The site on this Sphingobacterium response regulator receiver domain-containing protein poses a mixed chemical problem. The target's nonpolar Ile, Leu and Met side chains lie on helices, next to loops carrying Asp, Asn, Ser and Lys. A binder must cover the greasy surface while compensating any polar groups that it cuts off from water.

Target sequence: MGSTNTIKIRTVTLVDDNAILRVIFSNMIKSFPDFPLQINLFENALDALEYFENKKENLDPSSEIIFVDINMPFMTGWEMMDKLEEFGHDFLNLLNIYIISSSTSRTDREQIQDYPFIDGYILKPIDKLKLYELIRKLNNEA

Starting minibinder, 65 residues: SAQLRALLDHIRILLEEYDREGGKSDSLFQTALEYMNPQLADHPDTPEGREVARLHRDLVAKHAQ

Predicted starting complex, target first:
Amino acid sequence: MGSTNTIKIRTVTLVDDNAILRVIFSNMIKSFPDFPLQINLFENALDALEYFENKKENLDPSSEIIFVDINMPFMTGWEMMDKLEEFGHDFLNLLNIYIISSSTSRTDREQIQDYPFIDGYILKPIDKLKLYELIRKLNNEA
Amino acid sequence: SAQLRALLDHIRILLEEYDREGGKSDSLFQTALEYMNPQLADHPDTPEGREVARLHRDLVAKHAQ
């Protein structure tokens, strides 16, 4: 069954200004049963962008899953996506990007169309088993 | 606090979905516990913490049936 493991994702990143949600997310990732995961937690978009800038500058080829909250102070998740797009197509291919939001607004869901490099939209609260299924899916797909 | 109140709203959403699915979903039960358990440890003496404790007792009792 494990004969076609061509992409290995071992890092999961959350960008969310809610400290309580960062703890909950961290606990869910630490409990992932299949293999160890590295977790990065950022309370704002600027710190996350600095991390990704360093990753690009260091030529780090590892793939990651990134969850980005829309509603953050100073720089929104959408504004972060504008900045991340400037990093270039080759770098963006390393990232599996999911926007997270409490909003059910059609406008927010339609705004994803402006960002073809975004892989999905997830409505809060984040479901533990759906999170695990996503991690497994991305590691089993090429 | 605003962050704890927002989290309580998320817990309520999970519990509503749990009830809508018949009060038996192990997945939603486990997810609700992930949201509740840290709050029970960290905020026991706030109005929001007491509400989480109440919702936790109700959920555990309901799921045991």
């Amino acid at each position: 069954m494990g004969s076609t493991n061509t992409i290995k994702i071992r890092t999961v990143t959350l960008v969310d200004d809610n400290a309580i949600l960062r703890v909950i997310f961290s606990n869910m990732i630490k409990s992932f049963p299949d293999f160890p995961l590295q977790i990065n937690l950022f309370e704002n978009a600027l710190d996350a962008l600095e991390y990704f800038e360093n990753k690009k500058e260091n030529l780090d080829p590892s793939s990651e899953i990134i969850f980005v909250d829309i509603n953050m102070p100073f720089m929104t998740g959408w504004e972060m996506m504008d900045k991340l797009e400037e990093f270039g197509h080759d770098f963006l291919n390393l990232l599996n990007i999911y926007i997270i939001s409490s909003s059910t607004s059609r406008t927010d869901r339609e705004q994803i169309q402006d960002y073809p490099f975004i892989d999905g939209y997830i409505l809060k609260p984040i479901d533990k088993l759906k999170l695990y299924e996503l991690i497994r899916k991305l590691n089993n797909e090429a | 606090s605003a962050q704890l109140r927002a989290l309580l709203d998320h817990i309520r959403i999970l519990l509503e979905e749990y009830d809508r699915e018949g009060g038996k979903s192990d997945s939603l039960f486990q997810t609700a516990l992930e949201y509740m358990n840290p709050q029970l440890a960290d905020h026991p003496d706030t109005p929001e913490g007491r509400e989480v404790a109440r919702l936790h007792r109700d959920l555990v009792a309901k799921h045991a049936q």

Each step mutates the template, the best design so far. All structures and binding effects are computed, not measured, and may be mistaken.

## Step 1: Y35R

Y35R is predicted to weaken binding. Tyr35, on binder helix 2, lies against the target's Ile24, Met28 and Pro125 and hydrogen-bonds to its Ile126 backbone. The variant has no reliable pose, but a charged arginine probably suits this nonpolar recess poorly.

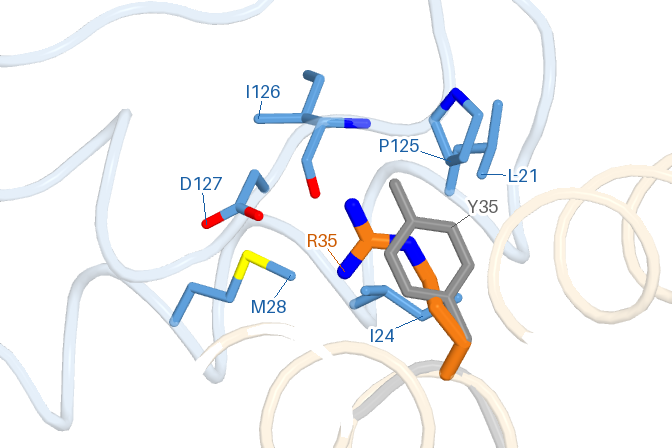
Y35R overlaid on the template's pose, with the old side chain gray, the new one orange, and target residues including Ile24, Met28 and Ile126 blue. Here and below, any dashes link polar atoms that lie close in one sampled model; the text goes by what most predictions agree on, which may be fewer bonds.

## Step 2: T31R

T31R scores below the template. Thr31, on binder helix 2, touches target Asp127 and hydrogen-bonds to the backbone of target Lys128. Arginine cannot be placed with confidence, and may be too long to reproduce that close-range bond.

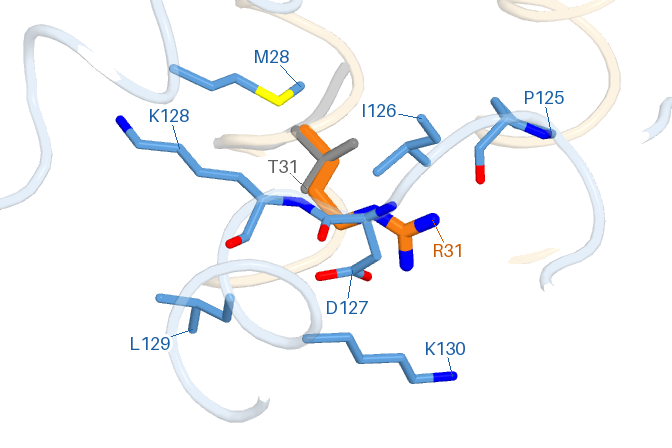
T31R overlaid on the template's pose near target Asp127, Lys128 and Leu129.

## Step 3: L7V

L7V gives a predicted loss. Leu7, on binder helix 1, rests against target Ile20. The shorter valine may fall short of that surface, although its placement is uncertain.

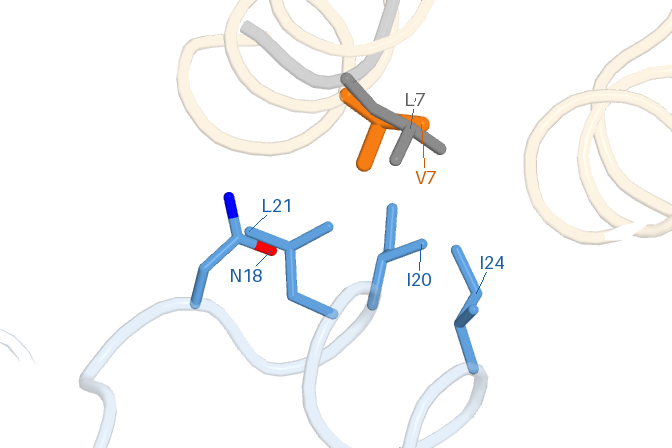
L7V beside target Ile20, Leu21 and Ile24.

## Step 4: L4W+Y35V

L4W+Y35V is predicted to bind worse. Binder Leu4, on helix 1, contacts target Ile20, where tryptophan could be too bulky. Valine lacks both the ring and the hydroxyl of binder Tyr35. No dependable pose emerges, and either mutation could be responsible.

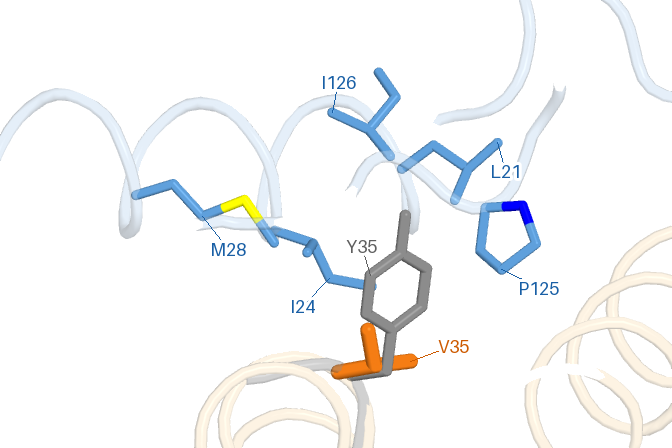
Y35V overlaid on the template's pose among target Ile24, Met28 and Pro125.

## Step 5: L7G+E34D

L7G+E34D is inferior by the score. Glycine removes the side chain that meets target Ile20 and tends to loosen helices. Aspartate shortens binder Glu34, which reaches from helix 2 to touch target Met28 and form a salt bridge with target Lys128. The pose is unresolved, and the two effects cannot be separated.

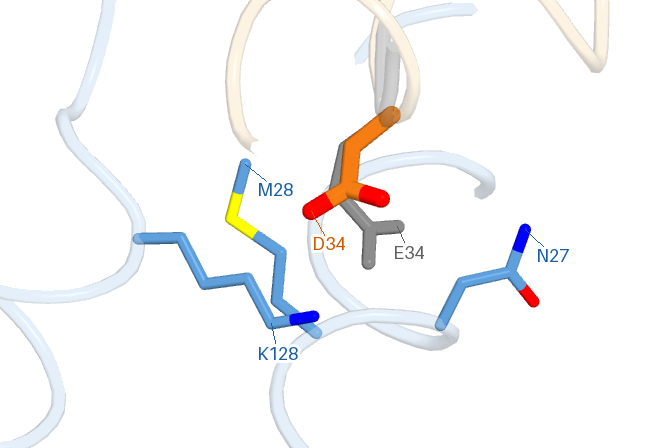
E34D overlaid on the template's pose near target Asn27, Met28 and Lys128.

## Step 6: A6E

A6E is predicted to strengthen binding greatly and becomes the template. Ala6, on binder helix 1, only grazes target Asn18. Glutamate hydrogen-bonds to that residue, contacts target Leu21 and forms a salt bridge with target Lys124. Its length and charge probably let it engage polar partners that a methyl group leaves unused.

Elsewhere, binder Gln3 gains a backbone hydrogen bond to target Asn18, while binder Tyr35 and Pro38 pick up target Leu21 and Ile24, respectively.

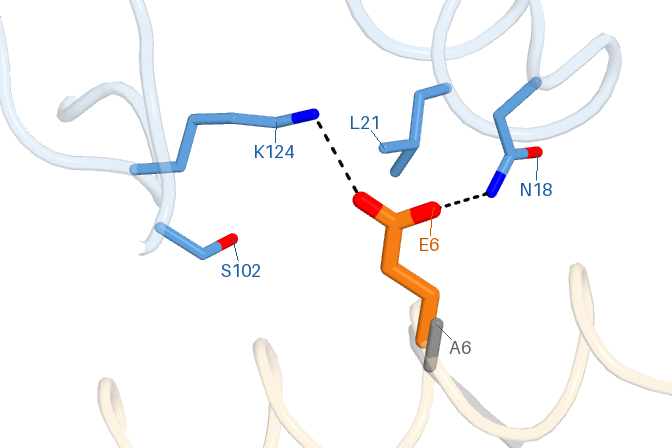
A6E with target Asn18, Leu21 and Lys124.

## Step 7: H10N+T31Q

H10N+T31Q scores far below the new template. His10, on binder helix 1, hydrogen-bonds to the target's Ser102 and lies against its Leu21, Lys124 and Pro125. Asparagine may cover less of this surface, and glutamine may overshoot the backbone bond made by binder Thr31. Without a trustworthy pose, both ideas are conjecture.

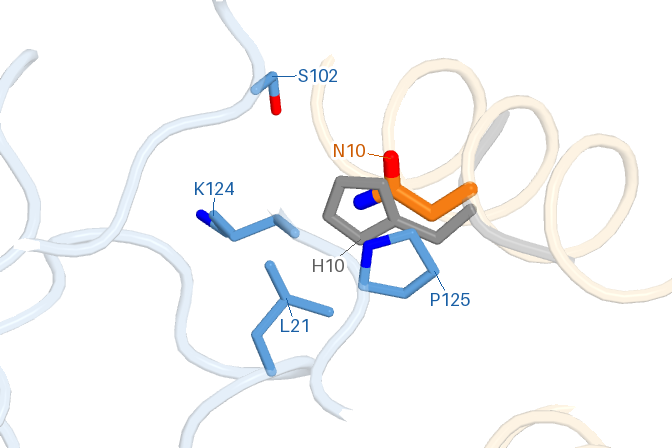
H10N overlaid on the template's pose near target Ser102, Lys124 and Pro125.

## Step 8: L7I+E34F

L7I+E34F brings a predicted gain, and both mutations are carried forward. Binder Ile7 touches target Leu21 and Ile24 as well as Ile20. Binder Phe34 gives up the salt bridge but still contacts target Met28 and Lys128, and adds target Asn27 and Ser31. Binder Pro38 also reaches target Val23.

Broader packing plausibly outweighs the losses, which include the contacts of binder Glu6 and His10 with target Leu21, and of binder Thr31 with target Asp127. Neither mutation can be credited alone.

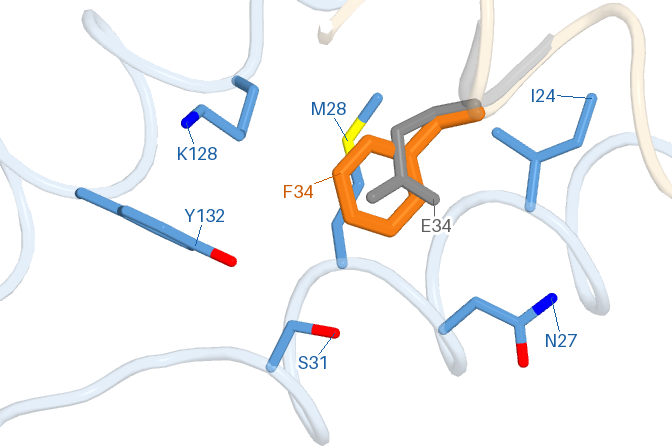
E34F beside target Asn27, Met28, Ser31 and Lys128.

## Step 9: Q3K

Q3K is predicted to bind far worse. Gln3, on binder helix 1, hydrogen-bonds to the backbone of target Asp17 and Ala19 and sits against target Asn18. Lysine keeps only a marginal contact with Asp17. Its amine cannot accept hydrogen bonds, and a positive charge is probably unwelcome at the start of a target helix, where backbone NH groups are exposed.

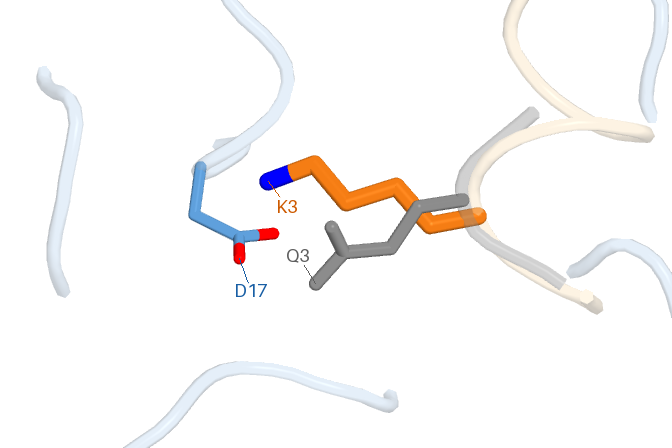
Q3K near target Asp17, with the template overlaid on the variant's pose.

## Step 10: F34L+Y35W

A large predicted loss follows F34L+Y35W. Leucine offers less surface than binder Phe34 for covering target Asn27 and Met28. Tryptophan is bulkier than binder Tyr35 and lacks the hydroxyl for the target's Ile126 backbone. Either could matter, and the variant's geometry is uncertain.

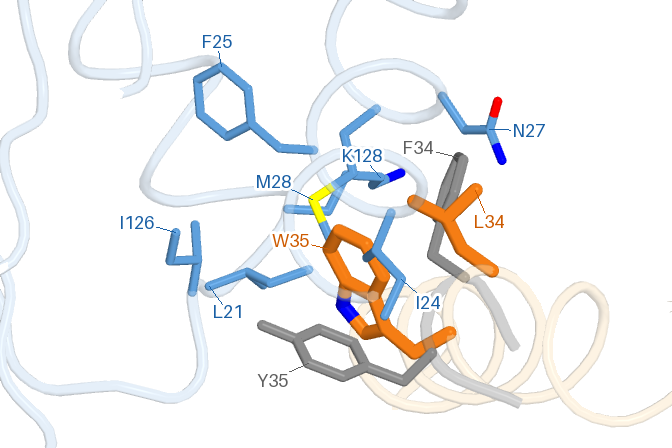
F34L+Y35W overlaid on the template's pose near target Ile24, Met28 and Ile126.

## Step 11: H10F+I13F

H10F+I13F is far inferior by the score. Binder His10 and Ile13 both meet target Pro125 from helix 1. No reliable pose is found, but two phenyl rings might crowd that loop, and neither can replace the histidine's hydrogen bond to target Ser102.

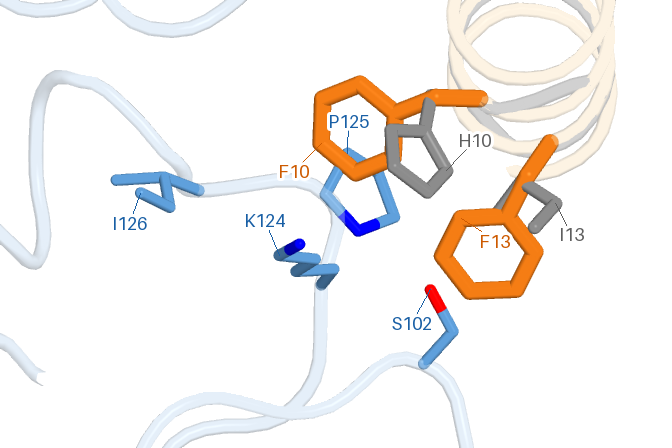
H10F+I13F overlaid on the template's pose near target Ser102, Lys124 and Pro125.

## Step 12: Q3E+Q39V

Q3E+Q39V scores above the template and replaces it. Binder Glu3 keeps the hydrogen bonds to target Asn18 and the Ala19 backbone but loses the one to Asp17. On binder helix 2, Gln39 only brushes target Ile20 and Ile24, and valine brushes just Ile20. Binder Pro38 and His43 gain packing against target Ile24 and Ile20, respectively.

A negative charge may suit the start of the target helix, consistent with Q3K, but the share due to each mutation is unknown.

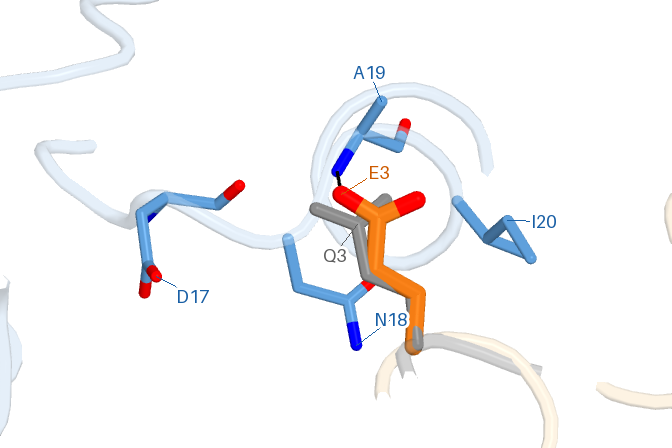
Q3E with target Asp17, Asn18 and Ala19.

## Step 13: H10Q+H43Y

H10Q+H43Y scores about level with the template, which is retained. Binder Gln10 loses the hydrogen bond to target Ser102 but still lies against target Lys124 and Pro125. Tyr43, in a binder loop, meets target Ile20 as histidine does. The Ser102 bond thus appears dispensable, unless the tyrosine offsets its loss.

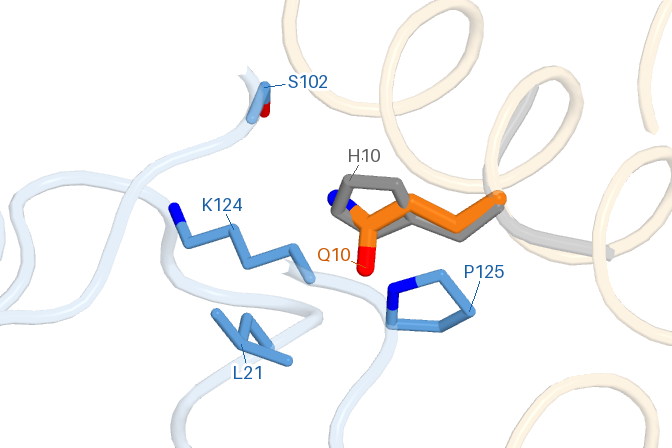
H10Q beside target Ser102, Lys124 and Pro125.

## Step 14: T31N+F34K

T31N+F34K is predicted to weaken binding sharply. Asparagine may miss the bond from binder Thr31 to the target's Lys128 backbone, while lysine replaces a ring with a positive charge near that same target lysine. These are inferences, since the variant cannot be confidently positioned.

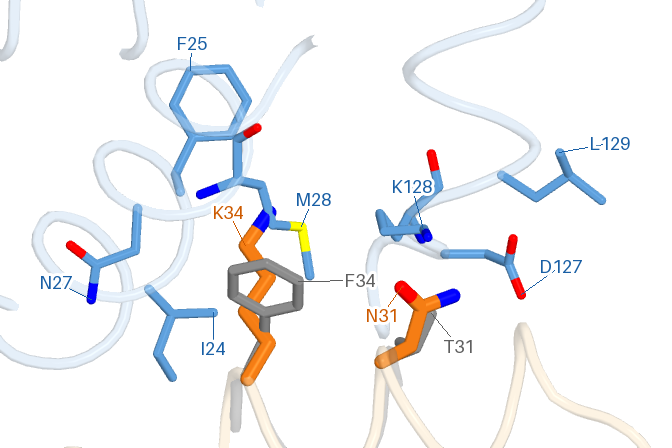
T31N+F34K overlaid on the template's pose near target Met28, Asp127 and Lys128.

## Step 15: S27K

S27K produces a large predicted loss. Ser27, on binder helix 2, sits against target Leu129. The new pose is undetermined, but a long, charged side chain may not fit so close an approach.

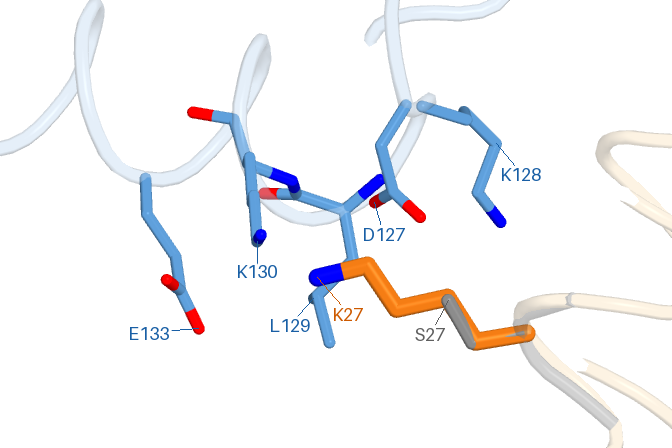
S27K overlaid on the template's pose near target Lys128, Leu129 and Lys130.

## Step 16: E6Y+Y35F

E6Y+Y35F scores far below the template. It removes the carboxylate that links target Asn18 and Lys124, along with the hydroxyl that bonds to the target's Ile126 backbone. Step 6 suggests that the former matters, but the hydroxyl is not tested alone, and the modelled pose is unreliable.

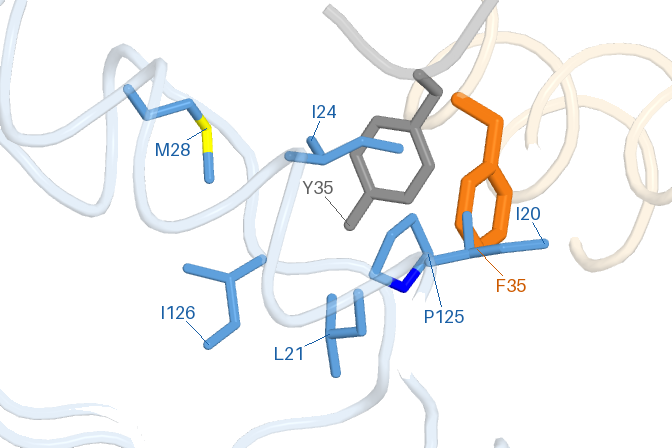
Y35F among target Ile24, Met28, Pro125 and Ile126.

## Step 17: I7L+F34D

I7L+F34D is predicted to bind worse. Binder Leu7 keeps isoleucine's contacts with target Ile20, Leu21 and Ile24. Binder Asp34 forms a salt bridge with target Lys128 but loses the ring's packing, and binder His10 loses its bond to target Ser102. The contacts point to position 34 as the likelier cause, without isolating it.

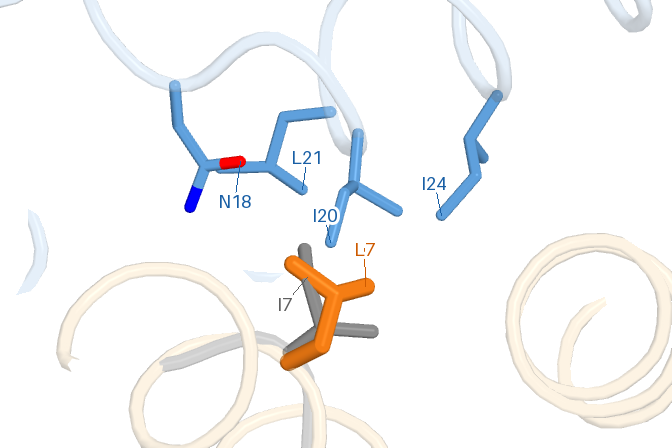
I7L beside target Ile20, Leu21 and Ile24.

## Step 18: I13L+Q30E

I13L+Q30E leaves predicted binding essentially unchanged and is not adopted. Binder Leu13 touches target Pro125 as isoleucine does. On binder helix 2, the hydrogen bond from Gln30 to target Lys128 becomes a salt bridge. Both positions keep their partners, which may explain the tie.

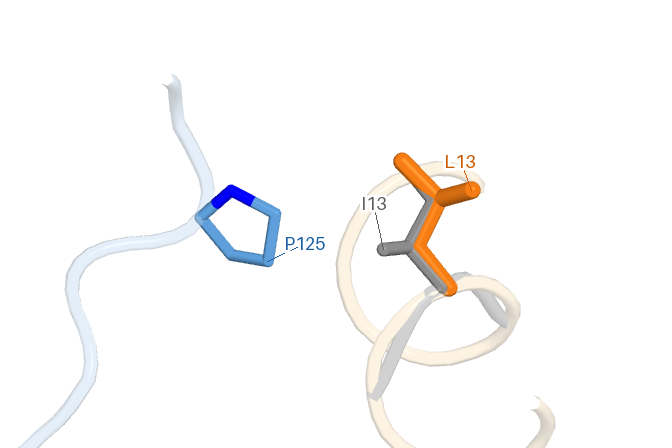
I13L beside target Pro125.

## The final design and its interface

The best design is the template from step 12. It carries Q3E+A6E+L7I+E34F+Q39V, scores far above the start and has a confidently predicted interface.

Final sequence: SAELREILDHIRILLEEYDREGGKSDSLFQTALFYMNPVLADHPDTPEGREVARLHRDLVAKHAQ

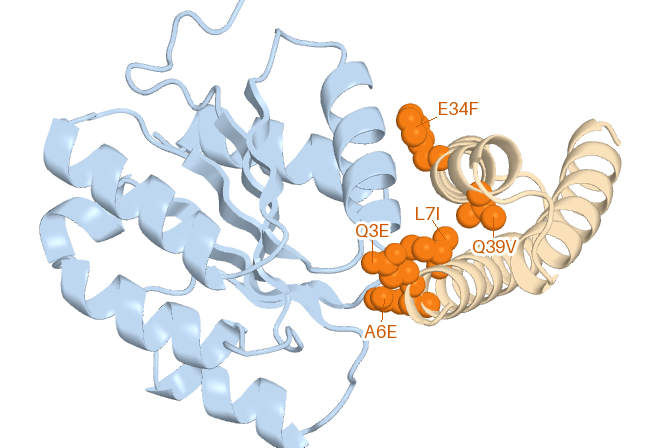
The final complex, with the target pale blue, the binder pale orange and side chains that differ from the start as orange spheres.

On binder helix 1, the predictions favor glutamate at position 6, between target Asn18 and Lys124, and a hydrogen-bond acceptor at position 3, facing the target's Ala19 backbone. Binder Leu4 and Ile7 supply aliphatic cover around target Ile20, joined by Pro38 and His43 from further along the binder. Binder His10, Ile13 and Leu14 gather at target Pro125, with Gln10 and Leu13 each tolerated in the pairs tested.

On binder helix 2, they favor small polar residues at 27 and 31, against target Leu129 and the Lys128 backbone, and accept glutamine or glutamate at 30. They also favor binder Phe34 spread over target Asn27, Met28 and Ser31, and binder Tyr35 covering the nonpolar patch while bonding to the target's Ile126 backbone.

The clearest things to avoid are lysine at binder positions 3 and 27, arginine at 31 and 35, and valine at 7, each a predicted loss on its own. Paired mutations also argue, less directly, against replacing binder Glu6 or Phe34 and against placing phenylalanine at both 10 and 13.